The target is the T9SS type A sorting domain-containing protein from Nibrella.

Target sequence: MELTHFSGKAFGNSVQLFWETAWERNADRFVVERSRDLKEFIPVGDPVKSVGDTENRNRYTFVDKHPFPGANYYRLRQIDKDGTTDLSKVISVVVNADQEAMLAYQSAENGDIRVLLNAIDAKGMKLHNLSGQPVSAQAIHLADTEWVIRPASPLVPGVYLISIDSETGLKRLKFFAQ
Starting binder, a 77-residue minibinder: SPEWRRIFLASGNFRAALLIAQEYLAELSSADLEERRLIERLARLAVFLGKDPEAREERLREMEEVIEEIERRRRER

Co-folded model of the target and the binder:
């Protein structure tokens, strides 16, 4: 085969791969292979059937639904009808599988504020009212991904702001107290 | 809009999952205890959707099931 283009792009938690051939002879299928470290490549997903013998350009797409977090290295293994194989160049795609996410809400059980974090390394939290004034509260780290903010006094209903001190900078999050 | 939420979740988009959970959280104070528990579970599923890529499809399915249960309970009131 003559591979004229091979590229990939992260899209959410998946990788879209695209390739194009100028022509194909004796081709049966492509196997997408992925590596974390450029040493060991594993097949991913189902083989992509080739058009077969052709003098025309052909375009192919593939989605890796479960890439490694961070760097992913891809190559195509073209398998011919007689079982011989050919390898493409290696490309790299970086996937942020640990995407930052955060939510806060006032617990129905006791009025505490639960703060749920993903991929955010929080060192501390502070509570503020709408005017930006500090509100006295204890921030308690329950687990890697969960914090509780316990106000010193019951909150007046309204909107509040949480300031989260993290390694990647200051984060802000709002919630409604009732 | 439950149809829109289901279609949006099927895309697997993390931003979509967070937006849907935020909409339900805005309704938390007016929900009964069982609905609050469902909404809180929805919030956890949405925030941690990207933490384990191998469980992502299962977590999205669970989010759909939780949303359907919330909406079923609302219709029965």
């Amino acid at each position: 085969m003559e591979l004229t283009h091979f590229s990939g792009k992260a899209f959410g938690n998946s990788v879209q791969l695209f390739w194009e051939t100028a022509w194909e002879r004796n081709a049966d299928r492509f196997v997408v292979e992925r590596s974390r470290d450029l040493k060991e490549f594993i097949p991913v997903g189902d083989p992509v059937k080739s058009v077969g013998d052709t003098e025309n350009r052909n375009r192919y797409t593939f989605v890796d639904k479960h890439p490694f977090p961070g760097a992913n290295y891809y190559r195509l293994r073209q398998i011919d009808k007689d079982g011989t194989t050919d390898l493409s160049k290696v490309i790299s795609v970086v996937v942020n599988a640990d995407q930052e996410a955060m939510l806060a809400y006032q617990s129905a059980e006791n009025g505490d504020i639960r703060v749920l974090l993903n991929a955010i390394d929080a060192k501390g939290m502070k509570l503020h009212n709408l005017s930006g004034q500090p509100v006295s509260a204890q921030a308690i780290h329950l687990a890697d991904t969960e914090w509780v903010i316990r106000p010193a006094s019951p909150l007046v209903p309204g909107v509040y702001l949480i300031s989260i001190d993290s390694e990647t900078g200051l984060k802000r999050l709002k919630f409604f107290a009732q | 809009s439950p149809e829109w939420r289901r279609i949006f979740l099927a895309s697997g988009n993390f931003r979509a999952a967070l937006l849907i959970a935020q909409e339900y959280l805005a309704e938390l104070s007016s929900a009964d205890l069982e609905e609050r528990r469902l909404i809180e579970r929805l919030a956890r599923l949405a925030v941690f959707l990207g933490k384990d890529p191998e469980a992502r499809e299962e977590r999205l399915r669970e989010m759909e099931e939780v949303i359907e249960e919330i909406e079923r309970r609302r219709r029965e009131r």

The structures and the direction of every binding change described here are computer predictions, and no measurement has confirmed them.

The first mutant is built on the starting design, which serves as the running best until something replaces it. It carries three substitutions, R36H, E40R and E54N. Arg36 and Glu40 sit on the binder's helix 3, where Arg36 packs against target Ala108 and Glu40 against target Tyr105. Glu54, on helix 4, has no steady contact with the target. The mutant is predicted to bind much more weakly, so the starting design stays the running best. The model no longer places the binder with confidence, so no new contacts can be read. Two contact positions change at once, one of them with a full reversal of charge, and either change could plausibly be responsible.

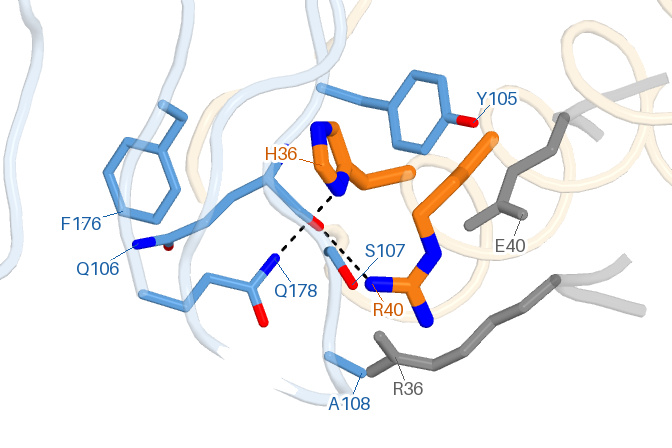
Binder substitutions E40R and R36H, with old side chains in gray, new ones in orange and target residues, including Tyr105 and Ala108, in blue. The close-ups each come from a single predicted structure, whose polar contacts are dashed; the text counts only contacts that most of the models share.

The next mutant combines L18N, R44Y and R56K. Leu18, on helix 2, packs on target Ala101 and Leu103. Arg44, on helix 3, packs on target Leu116 and forms a salt bridge with target Glu146. Arg56, on helix 4, only grazes target Asn13 and Lys65. The predicted effect is negative, and the running best is unchanged. Asn18 keeps just a light touch on target Met102 and Leu103, Tyr44 just a light touch on Leu116 and Glu146, and Lys56 has no steady contact. The likely cost is the salt bridge, since tyrosine carries no positive charge to pair with Glu146, along with the loss of a greasy side chain at position 18.

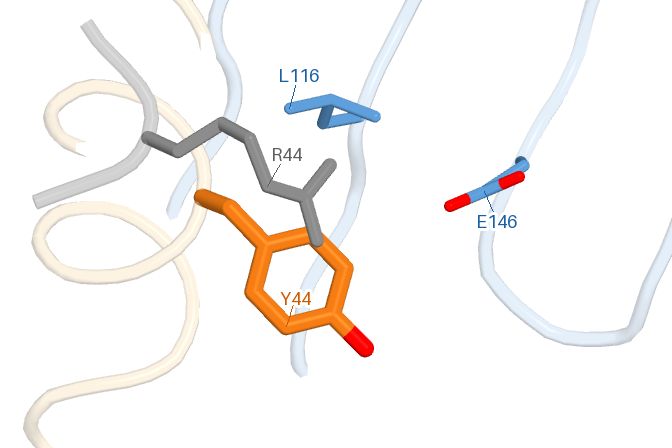
Binder substitution R44Y beside target residues Leu116 and Glu146.

L25Y, E40R and R44K come together in the following mutant. Leu25, on helix 2, packs on target Leu103 and Tyr105. Glu40 rests on the same Tyr105, and Arg44 holds its place between Leu116 and Glu146. By the score this mutant is far inferior, and it is not carried forward. Its binding pose is too uncertain to give contacts. Lysine keeps the positive charge at position 44, so charge alone can't account for the result. The bulkier, more polar tyrosine and the reversed charge at position 40 are both reasonable suspects.

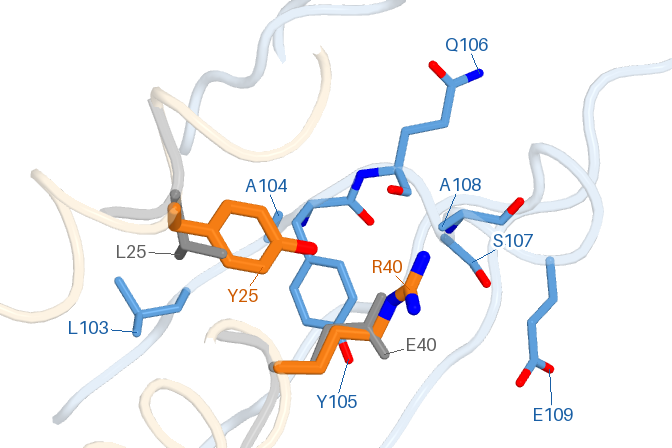
Binder substitutions L25Y and E40R, with the mutant laid onto the earlier design's pose, near target residues Leu103 and Tyr105.

R44K is tried again, this time with V47L and P53R. Val47, one helical turn or so along from Arg44 on helix 3, packs on four target residues: Ala101, Leu103, Leu116 and Leu117. Pro53, at helix 4, lightly touches target His66 and Ala97. The mutant is predicted to bind far more weakly, and the running best stands. Once more there is no reliable pose to inspect. Leucine is as greasy as valine but larger, so a tight fit around position 47 may be part of the problem, though the other two substitutions could contribute as well.

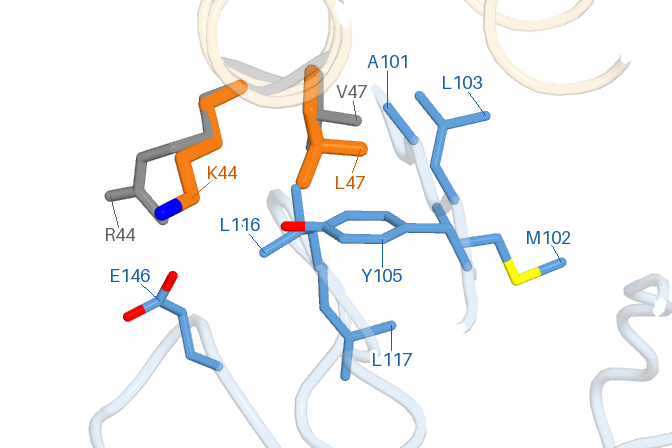
Binder substitutions V47L and R44K, with the mutant laid onto the earlier design's pose, near target residues Leu103, Leu116 and Glu146.

Another mutant brings F14Y, L28V and F48L. Phe14, on helix 2, packs on target Gln99. Leu28, on the same helix, packs on target Tyr105. Phe48, in the loop after helix 3, packs on target Asn118 and Thr145. The set is predicted to diminish binding by a wide margin, leaving the running best in place. The model can't settle on a pose. Two of the three substitutions trim a hydrophobic side chain at a contact position, which probably leaves less surface to bury.

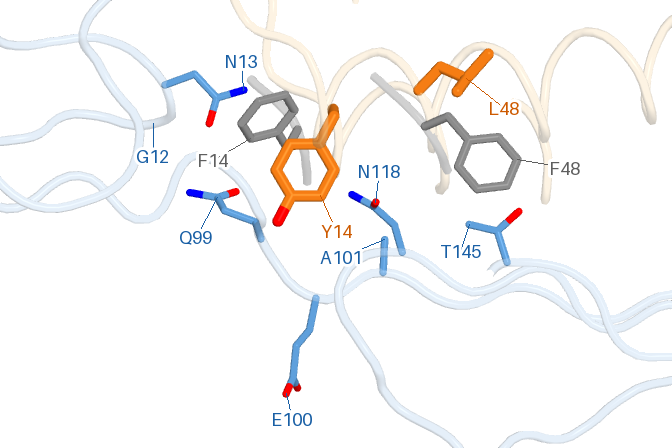
Binder substitutions F14Y and F48L, with the mutant laid onto the earlier design's pose, near target residues Gln99, Asn118 and Thr145.

Position 28 goes the other way in a mutant with L28W, G50A and E57N. Leu28 packs on target Tyr105, loop residue Gly50 brushes target Ala97, Asp98 and Asn118, and Glu57 on helix 4 makes no steady contact. The mutant is inferior by the score, and the running best is kept. Trp28 does pack on Tyr105 and reaches Gln106 too, but the whole pose shifts: Arg36 loses Ala108 and Phe48 loses Asn118, while Ala50 and Asn57 have no steady contact. The larger ring system may gain its own contact at the expense of others.

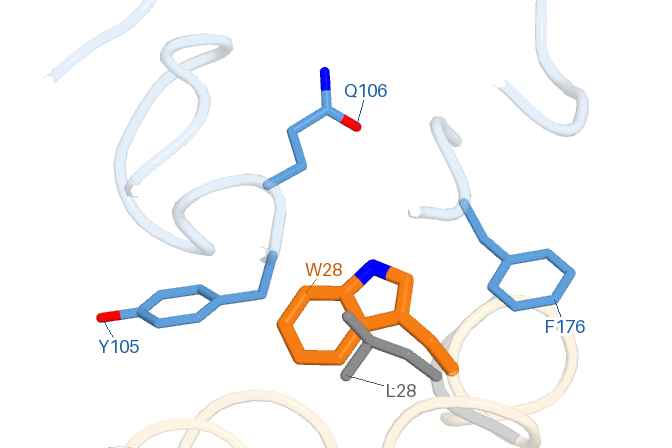
Binder substitution L28W, with the old binder laid onto the new pose, near target residues Tyr105 and Gln106.

A different aromatic follows at the same position, in L28Y, R44N and K51Q. Leu28 and Arg44 make the contacts already described, with Tyr105 and with Leu116 and Glu146. Lys51, in the loop before helix 4, lightly touches target Asp98, Asn118 and Thr145. This mutant is also predicted to bind more weakly, and it is set aside. Tyr28 still packs on Tyr105, Asn44 only grazes Leu116, and Gln51 lightly touches Gly12, Ala97 and Asn118. Val47 also loses Leu117. The neutral asparagine can't replace the salt bridge to Glu146, which is a likely part of the cost.

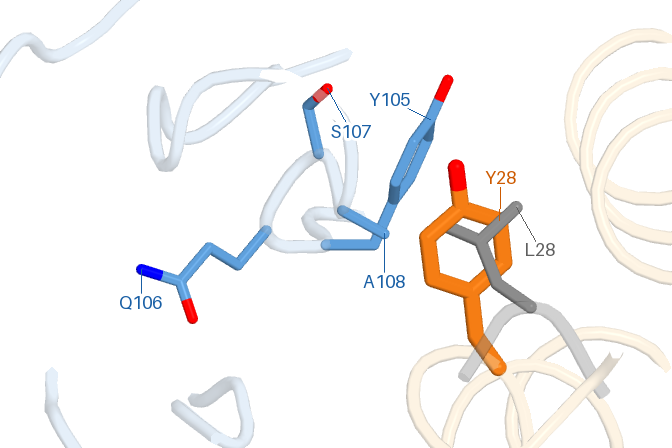
Binder substitution L28Y near target residues Tyr105 and Gln106.

The next set is F14E, R36I and R56M. Phe14 packs on target Gln99, Arg36 packs on target Ala108, and Arg56 has its slight contact with Asn13 and Lys65. The predicted effect is strongly negative, and nothing is carried forward. No dependable contacts come out of the model. The substitutions swap an aromatic for a negative charge and remove two positive charges, so the binder's charge changes sharply, but which step matters most is unknown.

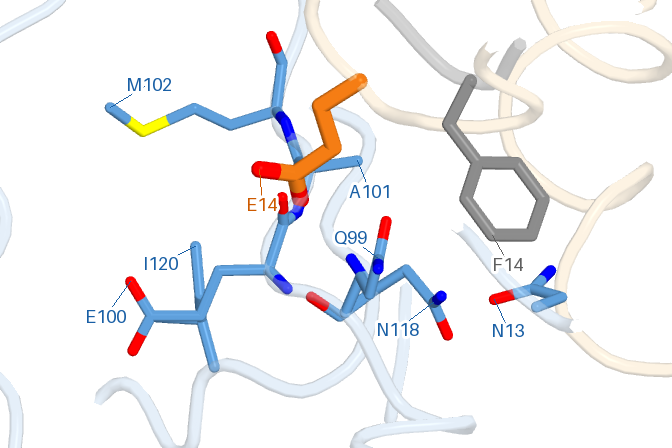
Binder substitution F14E, with the mutant laid onto the earlier design's pose, near target residues Gln99 and Ala101.

Position 14 changes again in a mutant with F14Q, D52S and P53L. Phe14 packs on target Gln99, Asp52 in the loop has no steady contact, and Pro53 lightly touches target His66 and Ala97. This mutant is predicted to bind more tightly, and it becomes the running best. Gln14 now only grazes Gln99 and Ala101, Ser52 brushes Asn96, and Leu53 brushes Pro69 and Gly70. The pose shifts, and the firmer gains lie elsewhere: Phe48 packs on target Leu117, and Lys51 on Asn96 and Ala97. The improvement may come from this resettled loop rather than from the new side chains' own contacts, and the three substitutions can't be separated.

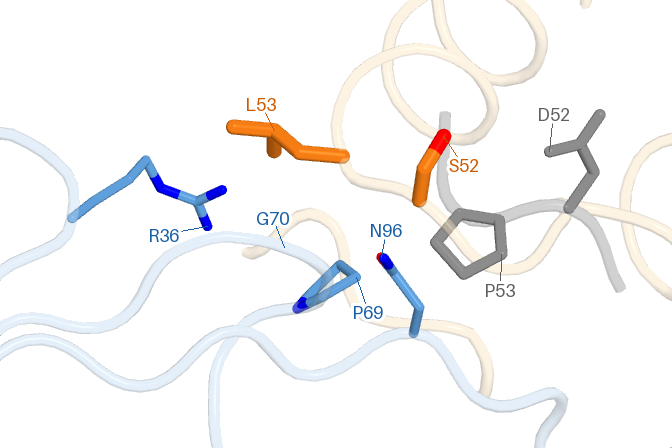
Binder substitutions P53L and D52S, with the old binder laid onto the new pose, near target residues Pro69, Gly70 and Asn96.

On this new background comes Q22I, R36F and R44H. Gln22, on helix 2, packs on target Leu103. Arg36 packs on Ala108, and Arg44 holds the salt bridge with Glu146. The mutant is predicted to bind much more weakly, so the running best does not change. Its pose can't be trusted. Histidine is smaller than arginine and often uncharged, which would weaken the pairing with Glu146, while isoleucine and phenylalanine remove polar character from two other contact positions.

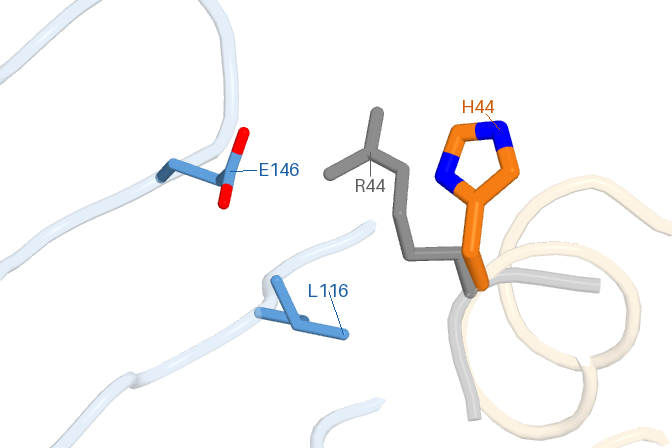
Binder substitution R44H, with the mutant laid onto the earlier design's pose, near target residues Leu116 and Glu146.

P2S, A26L and L49M make up the next mutant. Pro2 on helix 1 and Leu49 in the loop have no steady contact with the target, while Ala26 on helix 2 lightly touches target Gln178. The predicted effect is positive, and this mutant takes over as the running best. Leu26 packs on target Phe176, and its backbone hydrogen-bonds to Gln178; Ser2 and Met49 still make no steady contact. A larger hydrophobic side chain facing a phenylalanine is the likeliest source of the gain, though the other two substitutions were never tested apart from it.

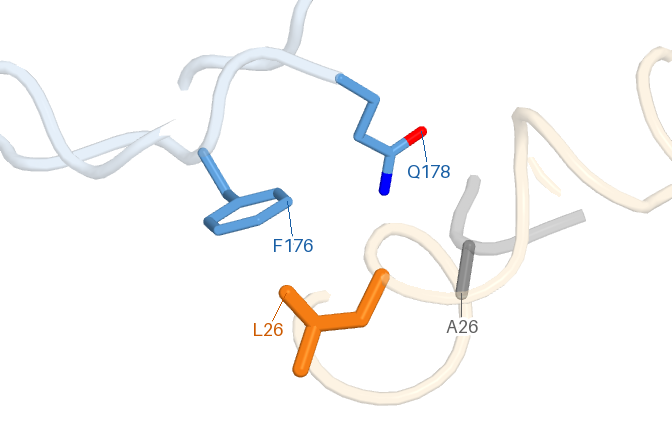
Binder substitution A26L near target residues Phe176 and Gln178.

L18A, V47L and R56Q are then combined. In the running best, Leu18 packs on target Leu103, Val47 on Ala101, Leu103 and Leu116, and Arg56 on Pro69. The result is far inferior by the score, and the running best holds. The predicted complex is too uncertain to describe. Alanine leaves much less hydrophobic surface at position 18, a probable loss next to Leu103, but position 47 changes too.

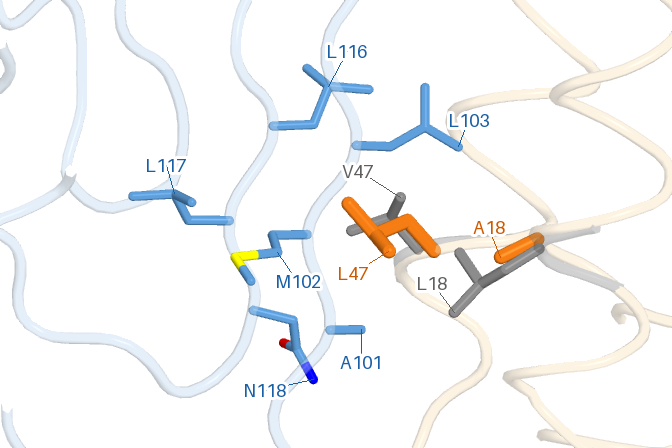
Binder substitutions V47L and L18A, with the mutant laid onto the earlier design's pose, near target residues Ala101, Leu103 and Leu116.

A mutant with L28I, V47I and S52Y changes two contact positions to isoleucine. Leu28 packs on Tyr105, Val47 on Ala101, Leu103 and Leu116, and Ser52 has no steady contact. It is predicted to diminish binding greatly and is not kept. Ile28 only grazes Tyr105 and Gln106, whereas Ile47 keeps all of valine's contacts and adds Met102. Tyr52 makes no steady contact. With the pose shifted, Leu26 loses its backbone hydrogen bond to Gln178, and Phe48 loses Leu116 and Leu117. Isoleucine's different shape may suit position 28 poorly, but the contacts don't show what starts the shift.

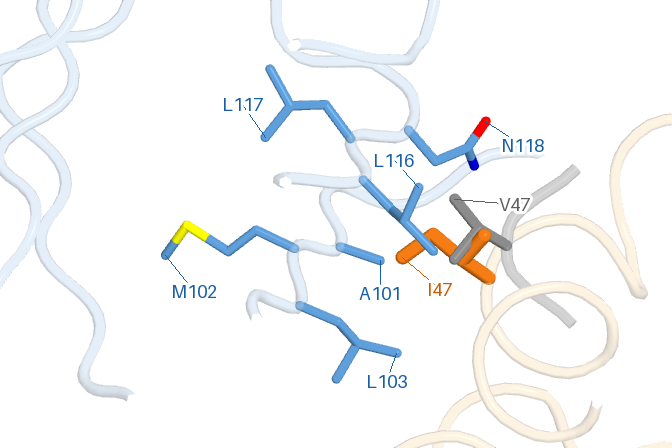
Binder substitution V47I near target residues Ala101, Met102, Leu103 and Leu116.

Charge enters the helix 2 contact surface with Q14D, L18R and R56A. Gln14 lightly touches target Gln99 and Ala101, Leu18 packs on Leu103, and Arg56 packs on Pro69. Predicted binding falls by a large margin, and the running best remains. The model offers no firm pose. A charged arginine is a poor match for the hydrophobic Leu103, which is probably one reason among several.

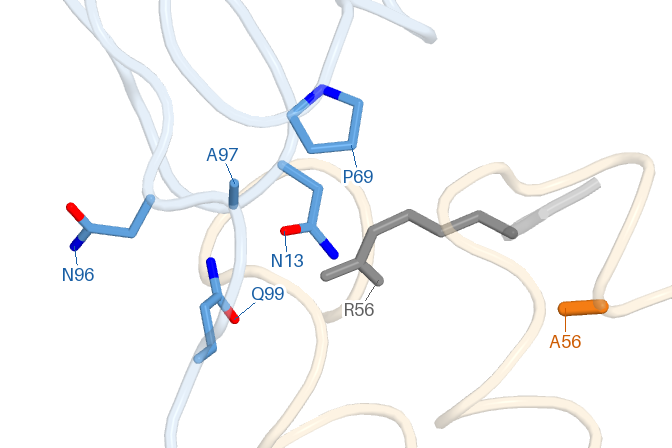
Binder substitution R56A, with the mutant laid onto the earlier design's pose, near target residues Pro69 and Ala97.

L25F, S29A and F48E come next. Leu25 packs on target Leu103 and Tyr105. Ser29, on helix 2, hydrogen-bonds to Gln178. Phe48 packs on Leu116, Leu117, Asn118 and Thr145. The mutant is predicted to bind far more weakly, and the running best is retained. Here too the pose is unreliable. Glutamate puts a negative charge where an aromatic ring had met two leucines, a likely contributor, but the other two positions also matter in the model.

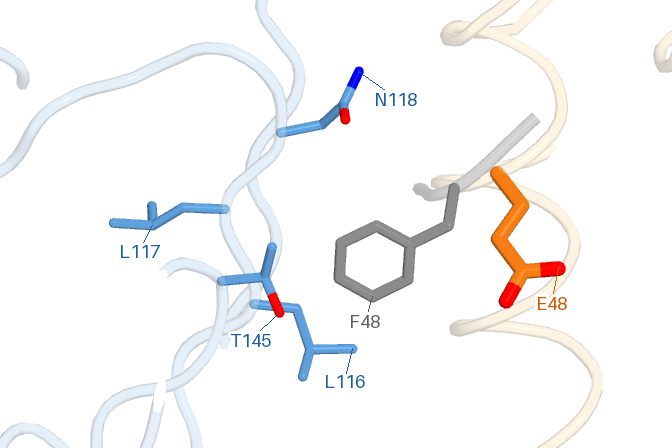
Binder substitution F48E, with the mutant laid onto the earlier design's pose, near target residues Leu116, Leu117, Asn118 and Thr145.

Another mutant carries L26Y, G50A and K51N. Leu26 packs on target Phe176 and hydrogen-bonds through its backbone to Gln178, Gly50 has no steady contact, and Lys51 packs on Asp98. The predicted effect is strongly negative, and the running best stays as it was. Tyr26 keeps both of leucine's contacts, and Ala50 still has none. Asn51 packs on Ala97, hydrogen-bonds to its backbone, and uses its own backbone to hydrogen-bond to Asn13, but it no longer packs on Asp98. The pose shifts. Losing lysine's positive charge near Asp98 may hurt, yet the contacts don't explain so large a drop.

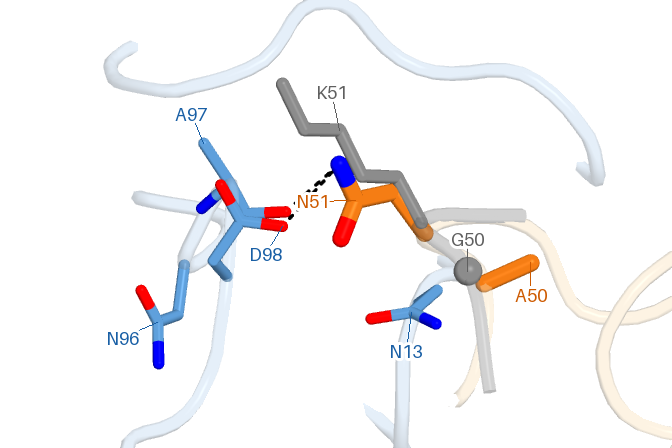
Binder substitutions K51N and G50A, with the old binder laid onto the new pose, near target residues Asn13, Ala97 and Asp98.

The best design overall is therefore the mutant that brought in P2S, A26L and L49M on top of F14Q, D52S and P53L. It is predicted to bind far more tightly than the starting design, with a confident modelled interface.

Final binder: SSEWRRIFLASGNQRAALLIAQEYLLELSSADLEERRLIERLARLAVFMGKSLEAREERLREMEEVIEEIERRRRER

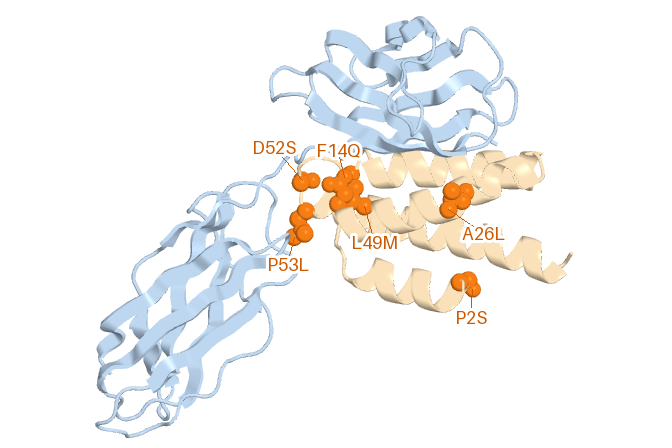
The whole final complex, with the target in pale blue, the binder in pale orange and the side chains that differ from the start as orange spheres.

What this target wants, as far as the predictions go, is a hydrophobic core with a polar, charged rim. Every mutant carries three substitutions, so each lesson about a single position is tentative.

On helix 2, the predictions favor leucine at positions 18, 25 and 28, against target Leu103 and Tyr105. Every replacement tried there falls in a losing set, whether smaller, larger, polar or charged. Leucine at 26 looks better than alanine, probably because it packs on Phe176; tyrosine there keeps the contacts but sits in a losing set. Gln22 and Ser29 are best left alone, since the one set that changes each of them loses. At position 14, glutamine appears in a winning set, while tyrosine, glutamate and aspartate appear only in losing ones.

On helix 3, valine at 47 is favored over leucine or isoleucine. Arg44 is worth keeping for its salt bridge with Glu146: lysine, tyrosine, asparagine and histidine all come in losing sets. The same caution covers Arg36 beside Ala108 and Glu40 beside Tyr105. In the loop, position 48 wants a large aromatic facing Leu116, Leu117, Asn118 and Thr145, and Lys51 seems to suit the neighborhood of Asp98. On helix 4, Arg56 packs on Pro69, and no substitution there accompanies a gain.

The main things to avoid are charge or polarity in the leucine patch, loss of the positive charge facing Glu146, and changes in size at positions that already pack well. A new contact is no guarantee either: Trp28, Ile47 and Asn51 each gain one, yet all belong to mutants predicted to bind more weakly. The more promising openings are places where the binder barely meets the target, as Ala26 did, and where a side chain can be added without moving the rest.